Side-chain substitutions in a nanobody designed against L-rhamnose mutarotase

The target was L-rhamnose mutarotase: MRRVAWQMQVRKDRVEKYKEVHRNVWPELLAVLSKHGWHRYSIFMNKDAMVFGYFETDTDFQTALEGFASEEVTARWSEAVGDLVDIPEGTEPKDIIVELEEVFHLD

The starting binder was a nanobody, numbered sequentially along its chain: QLQLVESGGGLVQAGGSLRLSCTASGSALYMGWFRQGPGKEREFVASIFVIFPIKYYVDSVKGRFTISRDNAKNTLYLQMNSLKSEDTAVYYCAALRTGRRTDEDHWGKGTRVTVSS

Predicted structure:
Amino acid sequence: MRRVAWQMQVRKDRVEKYKEVHRNVWPELLAVLSKHGWHRYSIFMNKDAMVFGYFETDTDFQTALEGFASEEVTARWSEAVGDLVDIPEGTEPKDIIVELEEVFHLD
Amino acid sequence: QLQLVESGGGLVQAGGSLRLSCTASGSALYMGWFRQGPGKEREFVASIFVIFPIKYYVDSVKGRFTISRDNAKNTLYLQMNSLKSEDTAVYYCAALRTGRRTDEDHWGKGTRVTVSS
């Protein structure tokens, strides 16, 4: 299993909505996450609305993202929650969801 | 094997409109349109980041072209309004694995758009 961490900026005026939608994630979306290798998956948020995701997978972040992106329900989810993410004009796609380097691990 | 099939090209008068379609057998993180005019290199037109509805356009088409995706049909669209003679080109659908062009990208065979004055 490979450990993956990522970060993303949520709009500060959308924090409560972001939390709300994640309390009631659609069962179909949960199924496609599991199907594409998103195991032991948690999302954490700091006081500046930066979110940090952590999951474990048999592949890697790029493969897990591509699998998730391929599902029809993901597009519906993206339409439902896409405006909660802080994406300034001109932001490159690679800077929206940023993979983090693992600097320590303890079993 | 990822396959991309473009359609919707044709002959249109300047000021007119066309909608291009691209049916894909799969997906990538980025889907987009490029074009190649006579005697020119293939140039970027528009793209969409699949996970979030973020759309990118070359400056020359902003306000005139709209990229969109129908996820149920796995189909990418390019709505082209207020067409100009300089929009004459072969338009290619592309599936990009990263935010940059690479050898791993997939391309359709193209659909021809001719804008007459």

All structures and changes in binding described here were computed, and none was measured.

Per the model, F49Y/Y56L lowered binding relative to the starting design, which remained the baseline. Binder F49 had rested against target I96, while binder Y56 lay on target P93 and hydrogen-bonded to the T91 backbone. The variant could not be placed reliably on the target. Leucine lacks tyrosine's ring and hydroxyl, a plausible cost, although the hydroxyl added at position 49 may also have mattered.

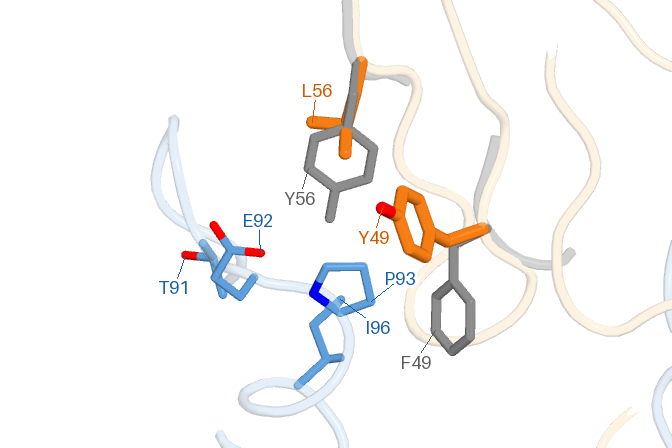
Y56L and F49Y overlaid on the earlier pose, with old side chains gray, new ones orange, and target T91, E92, P93 and I96 blue. These views use one predicted model apiece and draw its polar contacts as dashes; the discussion ignores those that don't recur across predictions.

The I51V/R97K variant's predicted affinity seemed about the same as that of the baseline, which was kept. Binder residue 51 retained its backbone hydrogen bond to target S78 and shifted its packing from A69 to L65. Lysine lost the arginine's hold on target Q62 and E66, but new contacts, including binder N71 with target S70 and binder R100 with target E92, may have compensated.

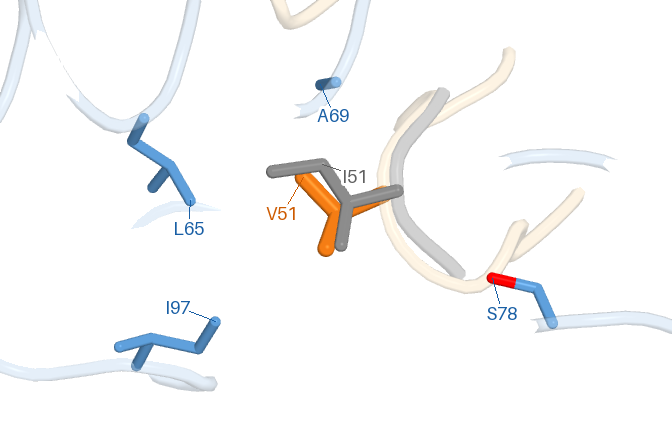
I51V beside target L65, A69, S78 and I97.

Under V50A/F52W, the interface was expected to weaken. Binder V50 had touched target A69, and binder F52 had sat among target M8, V85, I96 and I97. No dependable binding geometry emerged. Tryptophan may have been too bulky for that hydrophobic patch, or alanine too short to replace valine.

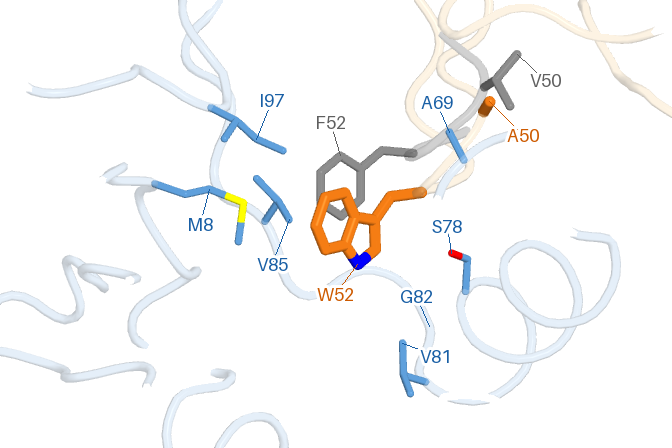
F52W and V50A with target M8, A69, V85 and I97.

Modelled binding after I51V/I54L fell below the baseline, and the binder's placement became uncertain. Its isoleucines had met target A69 from position 51 and target I87 and I96 from position 54. Since I51V had been tolerated in another pairing, suspicion fell on leucine's different branching at 54, though that change was not isolated.

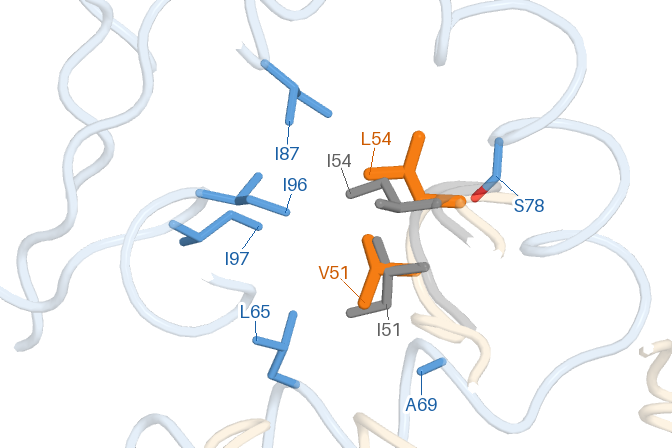
I51V and I54L with target L65, A69, I87 and I96.

The I54L/R97S variant appeared to have lower computed affinity than the baseline, with no trustworthy arrangement of the complex. Serine could not reproduce the salt bridge from binder R97 to target E66, and leucine may again have fitted poorly against target I87 and I96.

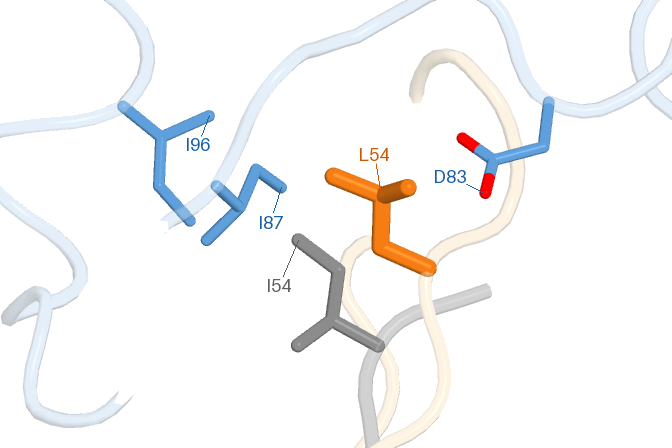
I54L near target D83, I87 and I96.

With Y30T/P53G, the predicted interface became neither clearly stronger nor weaker, and the baseline stood. Threonine only grazed target P93, where the tyrosine ring had rested, and glycine gave up binder P53's faint contact with target S78. Binder R97 lost its backbone hydrogen bond to target Q62, but new packing between binder T98 and target K94 may have offset these losses.

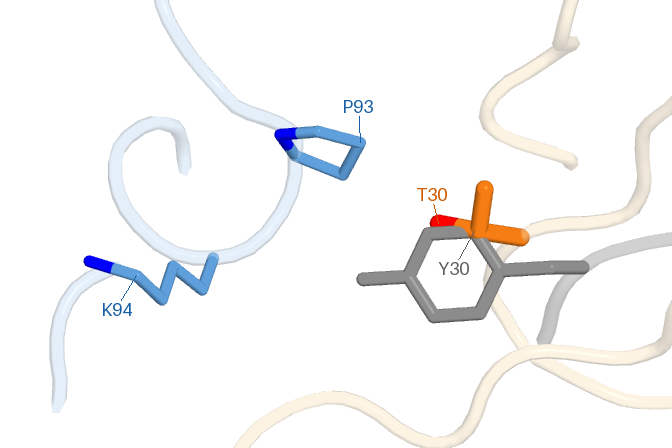
Y30T beside target P93 and K94.

After F52L/I54V, modelled binding moved upward, and this variant became the baseline. Binder L52 kept target V85 and I97 while giving up M8 and I96. Binder V54 still reached target I87 and I96, and binder P53 now settled against target G82. Smaller hydrophobic side chains may have let the loop seat more closely, but neither substitution could be credited alone.

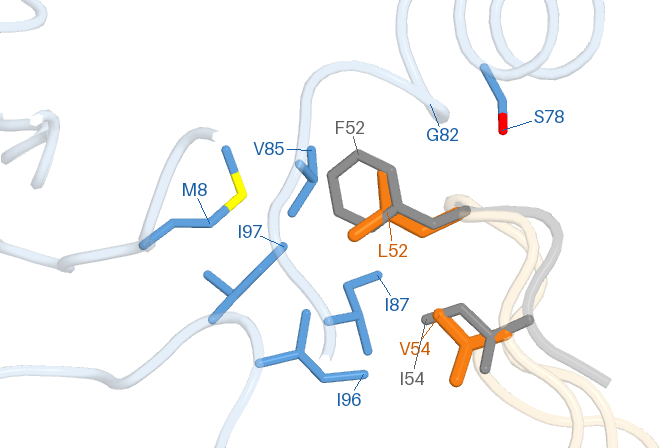
F52L and I54V with target M8, G82, V85, I87, I96 and I97.

The V54L/R97Y variant's predicted affinity was far lower than that of the new baseline. Binder V54 had fitted against target I87 and I96, and binder R97 had paired with target E66; the variant had no reliable placement. Tyrosine removed the positive charge facing that glutamate, while leucine at 54 again accompanied a decline, suggesting a mismatch of shape.

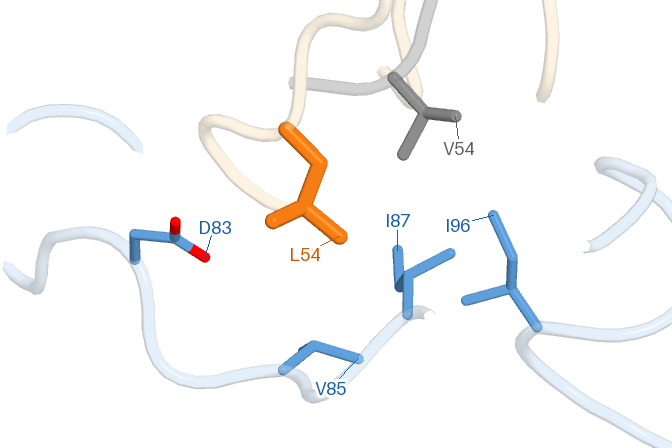
V54L near target V85, I87 and I96.

Under V50W/I51H, the interface was expected to become much weaker. Binder V50 had lightly brushed target A69, while binder I51 lay against target A69 and T74. The new contacts could not be established. A large indole beside a polar imidazole was probably ill suited to a helix surface that had accommodated aliphatic groups.

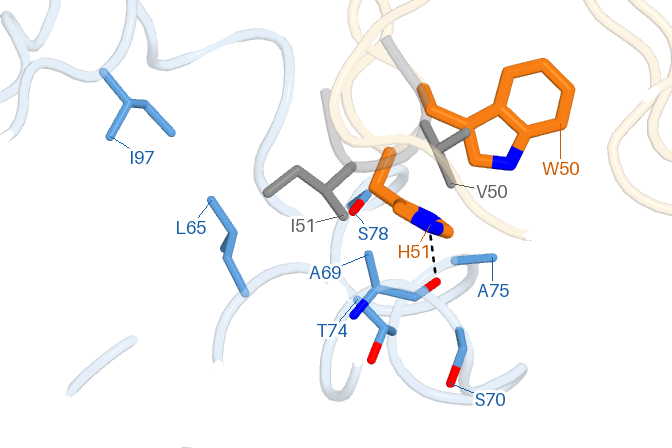
I51H and V50W with target L65, A69, T74 and S78.

Per the model, binding dropped sharply after I51Q/T98L, and no convincing complex formed. Binder T98 had made only glancing contact with target Q62, whereas binder I51 had covered target A69 and T74. A polar amide in place of that hydrophobic side chain seemed the likelier cause, though leucine could also have contributed.

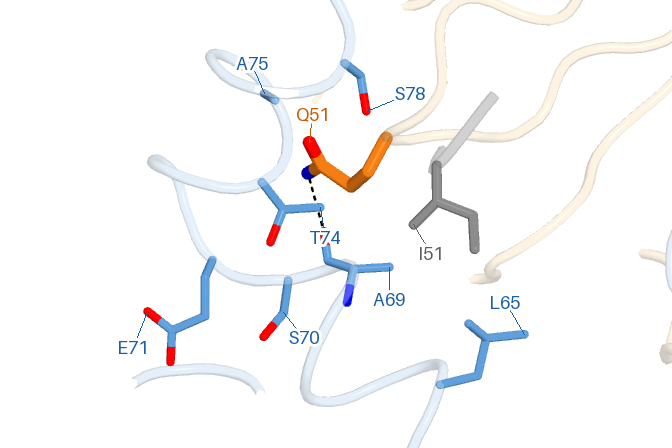
I51Q among target L65, A69, T74 and S78.

The Y30V/V54T variant's computed affinity was far below the baseline, and its position on the target was unresolved. Valine removed the binder ring that had lain on target P93. Threonine kept valine's shape at 54 but would present a hydroxyl to target I87 and I96, whose side chains cannot hydrogen-bond. Either change could have been costly.

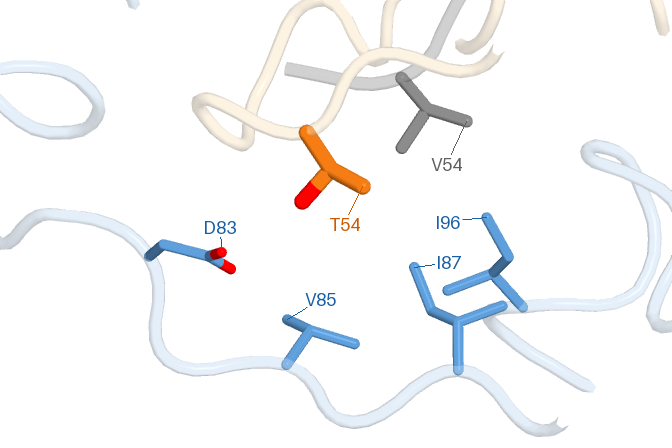
V54T near target D83, V85, I87 and I96.

With M31L/V50L, the predicted interface strengthened, and both substitutions entered the baseline. Binder residue 31 had no persistent target contact before or after, and binder L50 only skimmed target A69 and T74, where valine had skimmed A69. Binder S27 gained contact with target E66, while binder Y56 lost its hydrogen bond to target T91. These contacts did not readily explain the gain.

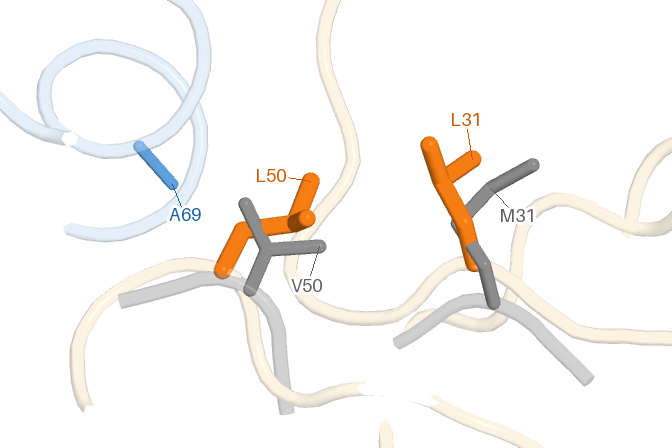
V50L and M31L with target A69.

Modelled binding moved downward from this baseline after Y30V/P53G. Valine still touched target P93 but lacked the tyrosine's hydrogen bond to its backbone, and glycine lost the proline's packing on target G82. The backbone hydrogen bonds from binder I51 and L52 to target S78 also disappeared. Proline may have braced this version of the loop, although P53G had been tolerated alongside Y30T in the starting design.

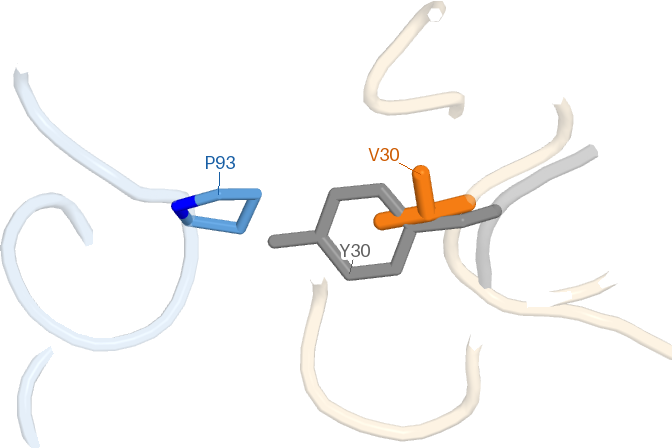
Y30V beside target P93.

The F49D/P53G variant seemed to have lower predicted affinity than the baseline. Binder F49 had covered target I96 and I97, whereas aspartate, a poor match for hydrocarbon, made no lasting contact. The two backbone hydrogen bonds to target S78 vanished again, pointing to the shared glycine as their likely disruptor.

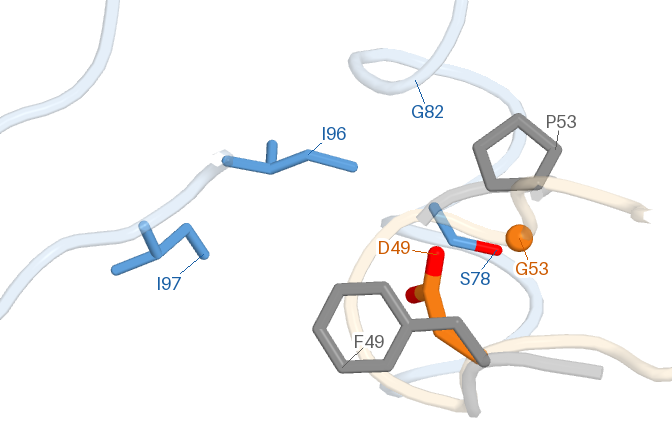
P53G and F49D with target S78, G82, I96 and I97.

Under L96D/T102D, the interface was expected to weaken greatly. Neither binder position touched the target consistently before or after, so direct contacts offered no explanation. Binder R100 did lose its salt bridge to target E92. The added carboxylates may have diverted that arginine, repelled the acidic target surface or disturbed the binder's own loop.

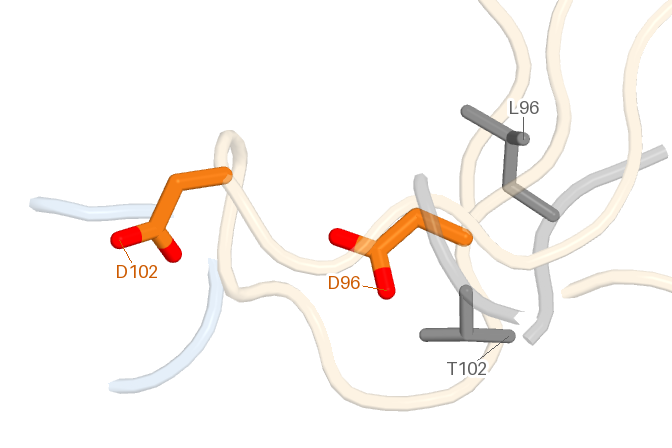
L96D and T102D, with no target residue near enough to be drawn.

Per the model, L50H/R97Y sent binding far below the baseline, leaving no credible binding geometry. Binder L50 had lain at the edge of target A69 and T74, and binder R97 had engaged target Q62 and E66. Losing the salt bridge plausibly hurt, but R97K had lost it without a net decline in an earlier pairing, so tyrosine's shape or histidine's polarity probably mattered too.

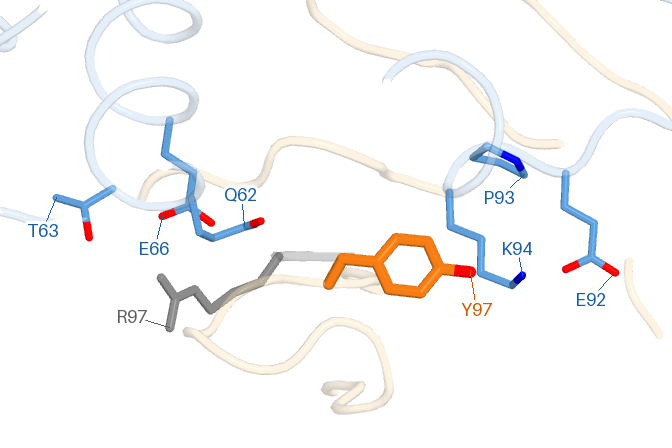
R97Y near target Q62, T63, E66 and P93.

The I51V/V54M variant's computed affinity was lower than that of the baseline. Binder V51 kept target L65 and A69 but no longer reached F68, while binder M54 met target I87 and I96 as valine had. The shorter reach at 51, or the cost of ordering a flexible methionine, may have accounted for the decline.

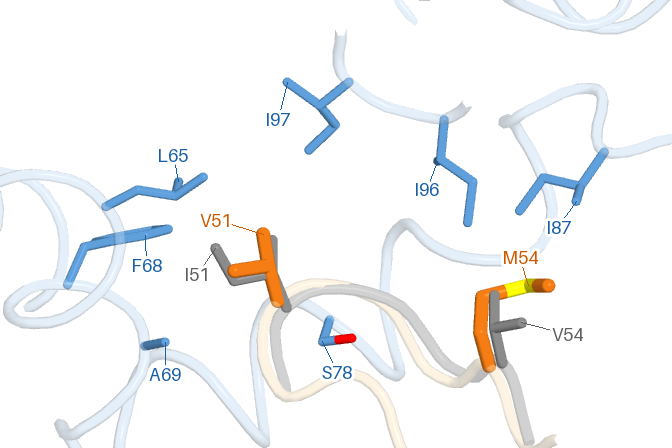
I51V and V54M with target L65, F68, A69, I87 and I96.

With Y56A/R100Q, the predicted interface became much weaker. Alanine lost binder Y56's packing on target P93, and neutral glutamine lost binder R100's salt bridge to target E92. The binder shifted, and its Y30 and L52 gave up hydrogen bonds to target P93 and S78, respectively. Removing two holds on the same target loop probably loosened the wider interface.

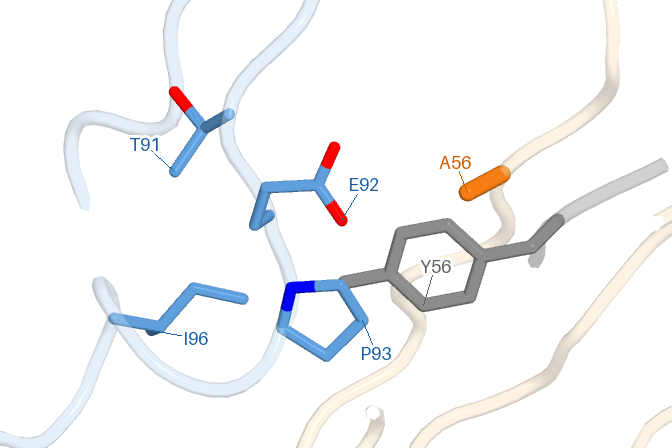
Y56A near target T91, E92, P93 and I96.

Modelled binding rose after Y30F/I51L, which became the baseline. Binder F30 stayed on target P93 without the tyrosine's hydrogen bond. Binder L51 released target L65 but kept F68, A69 and the backbone hydrogen bond to S78. Binder L50 now rested on target A69, and hydrogen bonds formed from binder A28 to target S70 and from binder Y56 to target T91. The gain may have come from this subtle reseating, which could not be assigned to either substitution alone.

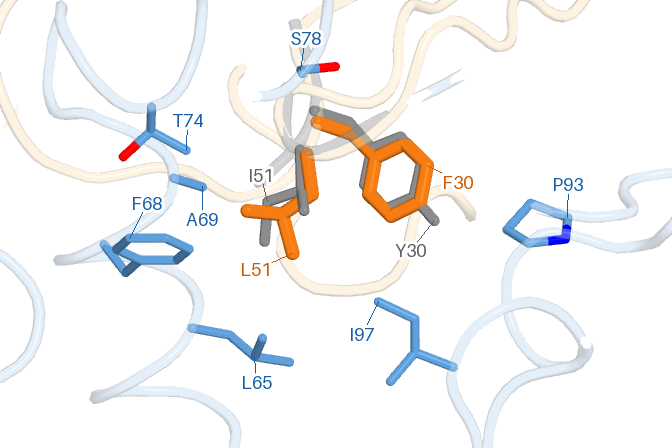
I51L and Y30F with target L65, F68, A69, S78 and P93.

This last variant, carrying Y30F/M31L/V50L/I51L/F52L/I54V, was the best overall and was predicted to bind far better than the starting design, with moderate confidence in its modelled interface.

Its sequence was: QLQLVESGGGLVQAGGSLRLSCTASGSALFLGWFRQGPGKEREFVASIFLLLPVKYYVDSVKGRFTISRDNAKNTLYLQMNSLKSEDTAVYYCAALRTGRRTDEDHWGKGTRVTVSS

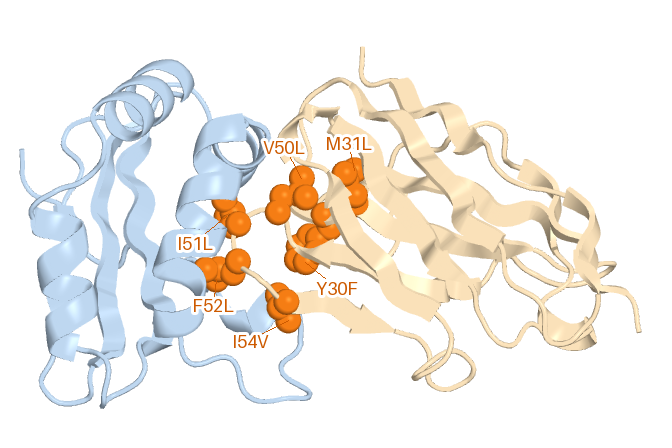
The final complex, with the target pale blue, the binder pale orange and the side chains that differ from the start as orange spheres.

Against this target, the predictions favored a closely fitted hydrophobic loop at binder positions 49 to 54. Phenylalanine at 49 covered target I96 and I97, and leucines at 50, 51 and 52 together met target F68, A69, V85 and I87. Proline at 53 rested on target G82 and appeared to support the loop's backbone hydrogen bonds to target S78, while a compact valine at 54 suited target I87 and I96. Around this core, the predictions favored aromatic rings at binder 30 and 56 against target P93, with the hydroxyl at 56 reaching the target T91 backbone, and arginines at binder 97 and possibly 100 facing the target's glutamates.

The changes to avoid, by the same predictions, were tryptophan at binder 50 or 52, polar or charged groups in the hydrophobic loop, leucine or methionine at 54, loss of the ring at 56, tyrosine or serine at 97, and added negative charge at 96 and 102. Because every variant carried two substitutions, these preferences remained inferences from pairs.